Side-chain swaps in a minibinder against the Prs ADP-ribosylating antitoxin

The target is the Prs ADP-ribosylating antitoxin from Sphingobium sp.

Target sequence: MSELETGARKAQGKGTPPFAYKALYRASPVDRIGVIKKGVAASDLKRFIAALHVDQKVMFDALNLKTATVNKKAANNQPLSTEDSERVLGLAKLVGQLEDMVEESGETDGFDAPEWLSSWLRQPLPALGGVNPIDLLDTMEGQAVVSRALAQIQSGAFA

Starting binder sequence: MSKQQKDTRELIKMFYKASKSEEEFRKYLTRMGLYPSDKFVEELISNGGSDEISPEAEKEFENRMKYREKKLKEFEEKKKQ

Here is the predicted structure of the unmutated complex.
Amino acid sequence: MSELETGARKAQGKGTPPFAYKALYRASPVDRIGVIKKGVAASDLKRFIAALHVDQKVMFDALNLKTATVNKKAANNQPLSTEDSERVLGLAKLVGQLEDMVEESGETDGFDAPEWLSSWLRQPLPALGGVNPIDLLDTMEGQAVVSRALAQIQSGAFA
Amino acid sequence: MSKQQKDTRELIKMFYKASKSEEEFRKYLTRMGLYPSDKFVEELISNGGSDEISPEAEKEFENRMKYREKKLKEFEEKKKQ
Repeated sequence: MSELETGARKAQGKGTPPFAYKALYRASPVDRIGVIKKGVAASDLKRFIAALHVDQKVMFDALNLKTATVNKKAANNQPLSTEDSERVLGLAKLVGQLEDMVEESGETDGFDAPEWLSSWLRQPLPALGGVNPIDLLDTMEGQAVVSRALAQIQSGAFA
Repeated sequence: MSKQQKDTRELIKMFYKASKSEEEFRKYLTRMGLYPSDKFVEELISNGGSDEISPEAEKEFENRMKYREKKLKEFEEKKKQ
């Protein structure tokens, strides 16, 4: 609980990541549910998308978010809906999954997980029959498929 | 090399160190949608995952990364239409 709350506060600061990606990934399902139900601030979403180094419209479309709605909510200091927040935080969790994988290597200082992941999401993945992972982000079932594909790096090594 | 290319290079070294065989290493690269040149892969394997890669292999790696970047731009243009 406190790690997620601390990370969320840091994510709202300008000089910090918009979300504590790795903490979100490592959190219990109950703690993640709490953050999802509280809702993602629309301004934090915009900072998150900027950190991915991808066209905002491309990512909003991928997450089934309407630009006009997000912009209105950001201007009014309103959070996204629970459903939209779940998809946004799910993508943040994927970033955290990658950060966790890289940290276990112990040798990749300065790795930009948001930027690398967003590039990877936009390319066809042979493990998915040529589907671009970004096209699966609009449902939580699709995000689970992407998470499993990302994890195959480590699982394959142990098989 | 760009930041993205450097990060990709580091991940490829991680895949090598995690693999039990050359076949498994190449399988992981394919499954991740990474298509490094044969020369880069062969040198990485022969030098135990070190940064000692020939200029020719480095150029081939960069060409593969440029191709990947081109496909990203084509994807983004298609999504904007």

All structures and outcomes described here are computed predictions, and none has been measured in an experiment.

1. Q: The starting binder is the first template, the design against which a variant is judged. What does Y35P, in a binder loop, do to its ranking? A: The variant ranks about the same, and the template stays. Binder Y35 only grazes target P126, and proline makes no lasting contact with the target. The aromatic ring seems to contribute little, and the loop appears to tolerate proline's restricted backbone.

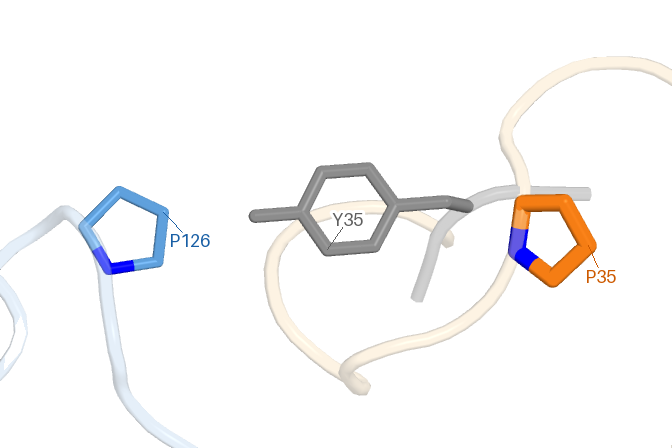
Y35P beside target P126, with the old side chain in gray, the new one in orange and target residues in blue. Throughout, dashed lines are the polar contacts of just the one model drawn; the text goes by what most predictions agree on, which may be fewer bonds.

2. Q: How does K3E, a charge reversal early in binder helix 1, fare? A: It is predicted to impair binding severely and is dropped. Binder K3 hydrogen-bonds to the backbone of G110 in a target loop. Glutamate cannot donate such a bond, and its negative charge may be unwelcome near target D112. This remains an inference, because the variant cannot be placed reliably on the target.

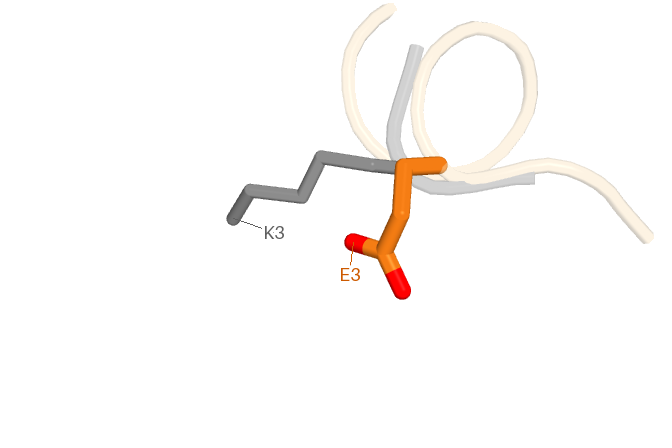
K3E with the old binder laid onto the new pose, where no target residue is close enough to be drawn.

3. Q: What follows from R68Q in binder helix 4? A: Predicted binding is essentially unchanged, so the template keeps arginine. Binder R68 hydrogen-bonds to target Q123, which the shorter glutamine hardly reaches. Farther along the helix, binder K79 also loses its salt bridge with target D135. Neither link seems decisive here, perhaps because water can satisfy these polar groups nearly as well.

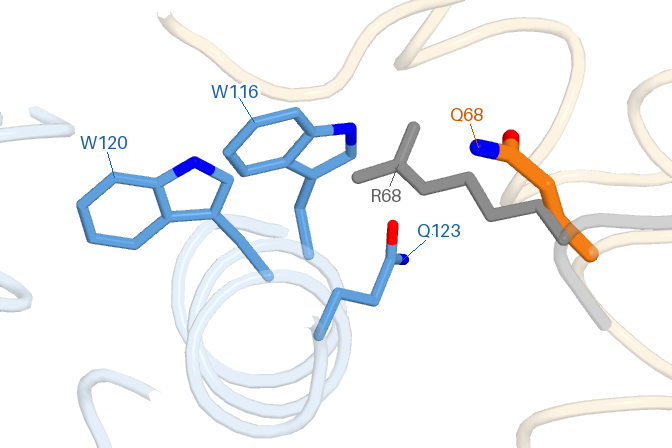
R68Q with target W116, W120 and Q123.

4. Q: Y28K replaces an aromatic ring in binder helix 2 with a flexible, charged chain. Where does it rank? A: Higher, and it becomes the template. Binder Y28 rests against target G156 and hydrogen-bonds to its backbone. Lysine instead lies against target I153 and bonds to the backbone of target Q154. It plausibly suits this spot because its carbon chain can cover a nonpolar side chain while its amine reaches a backbone carbonyl.

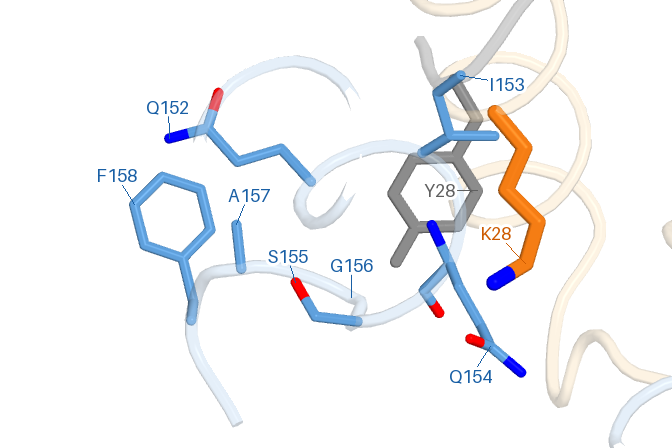
Y28K with the target stretch from Q152 to F158.

5. Q: What happens when D7N removes a negative charge from binder helix 1? A: The ranking holds level, and the swap is not kept. Aspartate and asparagine both sit against target F111 and hydrogen-bond to the backbone of target D112. Nearby, binder K3 trades its bond to target G110 for a salt bridge with target D112, while binder Q4 and T8 lose hydrogen bonds. Shape and hydrogen bonding probably matter more than charge at position 7.

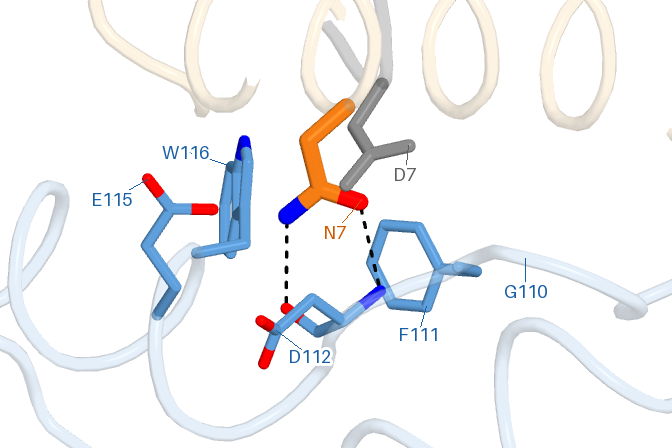
D7N with target G110, F111, D112, E115 and W116.

6. Q: How does M14L, also in binder helix 1, compare with the template? A: It is predicted to improve binding and is carried forward alongside Y28K. Methionine contacts target V102, S105 and T108; leucine keeps V102 and S105 and touches G106 in place of T108. Such similar contacts do not explain the gain. One possibility is that leucine, with fewer rotatable bonds, gives up less freedom on settling against the target.

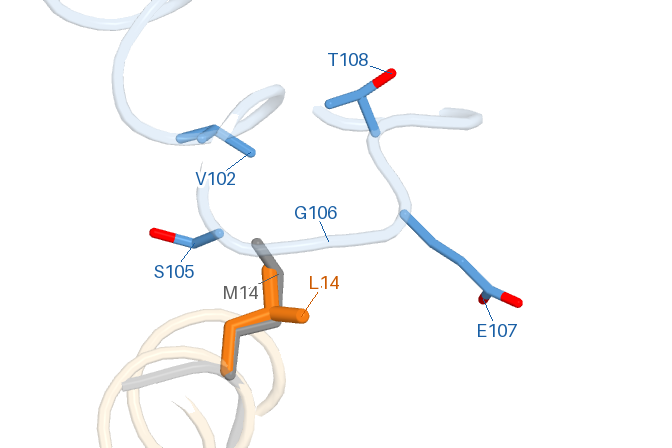
M14L with target V102, S105, G106, E107 and T108.

7. Q: What is the effect of F15M at the next position in that helix? A: The variant ranks far higher and takes over as the template. Binder F15 touches target S105 and I153, whereas methionine keeps only I153, but the binder shifts its seating. Binder L11 now reaches target L98, binder L14 meets target I153, and binder A18 meets target Q154. Some contacts go, including the hydrogen bond from binder K28 to target Q154. The likely reading is that a slimmer, more pliable side chain lets its neighbors fit the target better than the rigid ring allows.

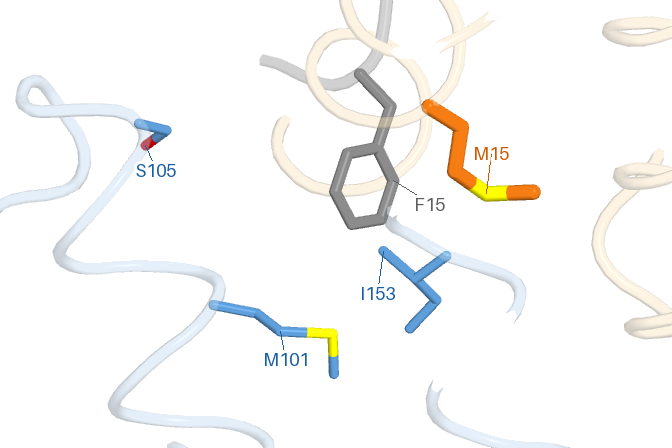
F15M with target M101, S105 and I153.

8. Q: Where does K80N, near the end of binder helix 4, place the design? A: It ranks lower, so lysine stays. Binder K80 lies against target D55 and forms a salt bridge with it. Asparagine is shorter and neutral, and merely brushes target D55 and V58. Losing the charge pair is the simplest explanation, although binder L34 also loses touch with target W116.

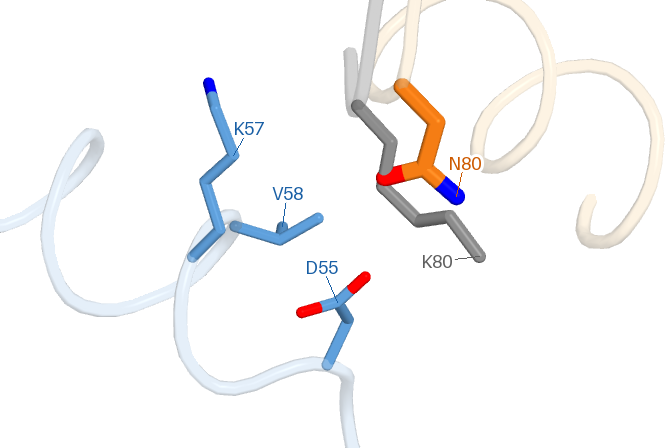
K80N with target D55, K57 and V58.

9. Q: M32F puts an aromatic ring into binder helix 2. What is the result? A: The swap is predicted to impair binding and is set aside. Binder M32 nestles against target W120, A149 and I153, and its backbone hydrogen-bonds to W120. Phenylalanine keeps that bond and touches target W116, W120, L150 and I153, but not A149. The site is nonpolar, so the trouble is probably shape: a flat ring may not follow a surface that methionine can bend around.

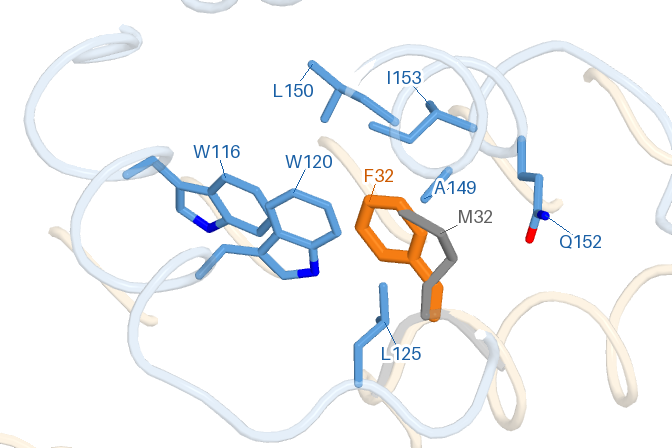
M32F with target residues including W116, W120, A149, L150 and I153.

10. Q: How does the design respond to A18L in binder helix 1? A: Its rank falls, and the template retains alanine. Both side chains contact target Q154, so the extra bulk finds no new partner. Meanwhile binder R31 loses its backbone hydrogen bond with target A127, and binder M32 and L34 lose contact with target A149 and W116, respectively. Leucine may act as a wedge that disturbs the fit elsewhere.

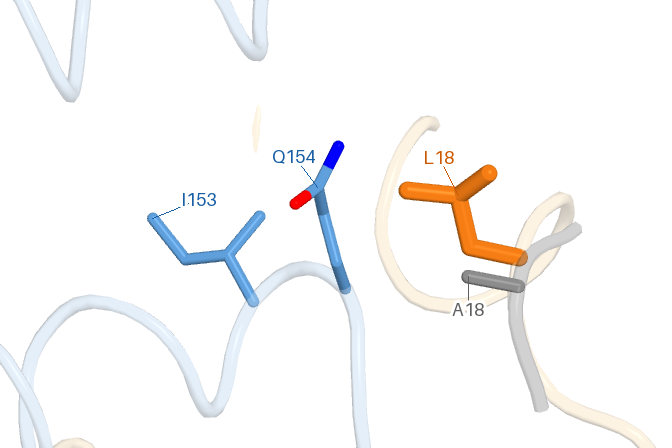
A18L with target I153 and Q154.

11. Q: T8F exchanges a small polar side chain in binder helix 1 for a large nonpolar one. How does it do? A: Predicted binding stays much the same, and the template is unchanged. Binder T8 hydrogen-bonds to target W116, while phenylalanine only skims that residue. The bond appears dispensable, as its loss in the D7N variant also suggests. Placing one aromatic ring near another does not ensure that they stack.

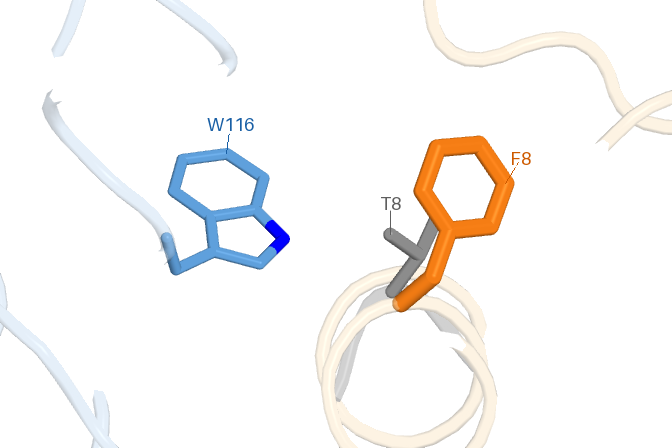
T8F with target W116.

12. Q: What does E24T in binder helix 2 do? A: This variant ranks lower and is not carried forward. Binder E24 has only glancing contact with target S155 and G156, whereas threonine settles against target A157 and F158. Those local contacts do not account for the decline. The cost may lie elsewhere, since binder M32 again parts from target A149, and binder L34 from target W116.

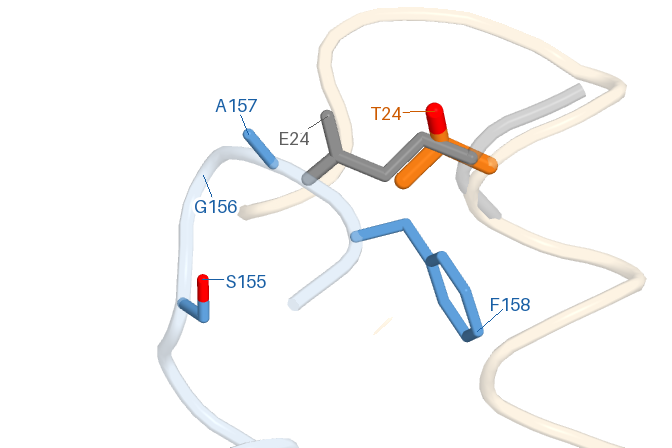
E24T with target S155, G156, A157 and F158.

13. Q: How does E76Y in binder helix 4 compare? A: It is predicted to impair binding, so glutamate remains. Binder E76 forms a salt bridge with target R122. Tyrosine leans on target V58 and R122 but offers no negative charge, and the neighboring binder F75 loses contact with target R122 and I134. The new packing apparently cannot repay the lost charge pair and the disturbance next door.

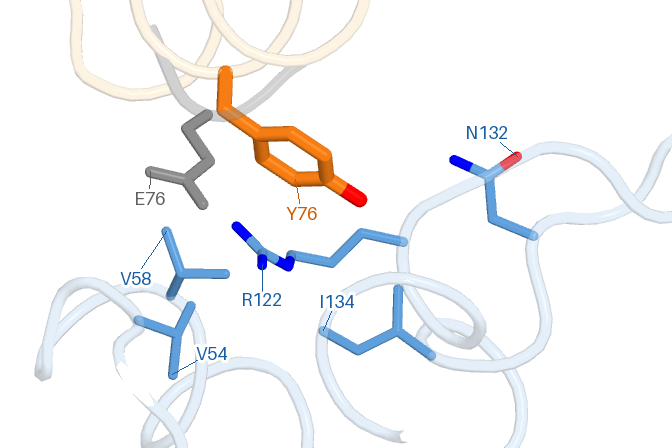
E76Y with target V54, V58, R122, N132 and I134.

14. Q: K28Y returns tyrosine to binder helix 2, now with L14 and M15 present. Where does it rank? A: About level with the template, which keeps lysine. In this template, binder K28 only grazes the target stretch from Q152 to G156. Tyrosine rests against target Q152 and G156, while binder L14 loses target I153 and binder A18 moves from target Q154 to A157 and F158. Lysine's earlier advantage seems to depend on the seating before F15M, a reminder that a swap's value can change with its background.

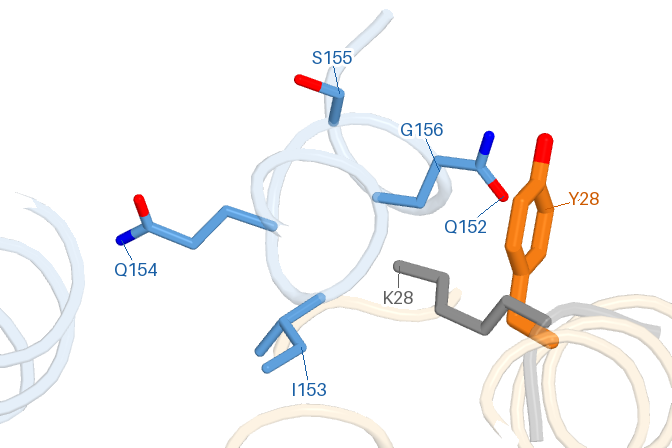
K28Y with target Q152, I153, Q154, S155 and G156.

The best design overall is Y28K + M14L + F15M, which ranks far higher than the start and has a confidently predicted interface.

Final sequence: MSKQQKDTRELIKLMYKASKSEEEFRKKLTRMGLYPSDKFVEELISNGGSDEISPEAEKEFENRMKYREKKLKEFEEKKKQ

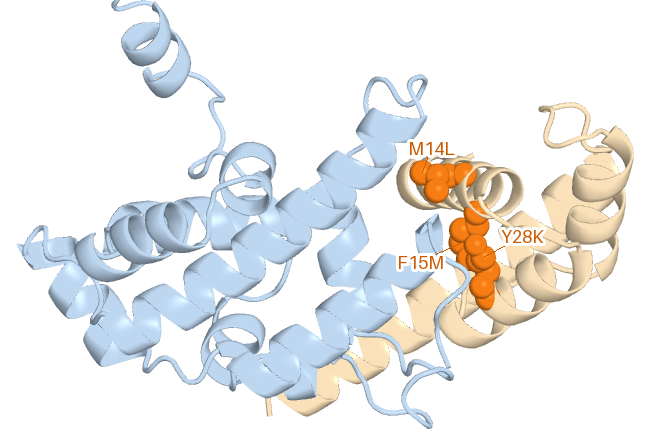
The whole final complex, with the target in pale blue, the binder in pale orange and the side chains that differ from the start as orange spheres.

Against this target, the predictions favor a nonpolar center built from aliphatic side chains. Binder L11, L14, M15 and M32 gather around target I153, with L11 extending to target L98, F111 and W116, and M32 to target W120 and A149. Leucine is preferred to methionine at binder position 14, methionine to phenylalanine at 15 and 32, and alanine to leucine at 18.

Around that center, the predictions favor keeping binder K3 for the backbone of target G110, binder E76 for target R122, and binder K80 for target D55. Binder positions 7, 8, 35 and 68 tolerate the swaps tried, and 28 accepts lysine or tyrosine once L14 and M15 are present. The changes they disfavor are reversing the charge at 3, giving up the salt bridges at 76 or 80, adding bulk at 15, 18 or 32, and replacing glutamate with threonine at 24, even when a swap brings fresh contacts.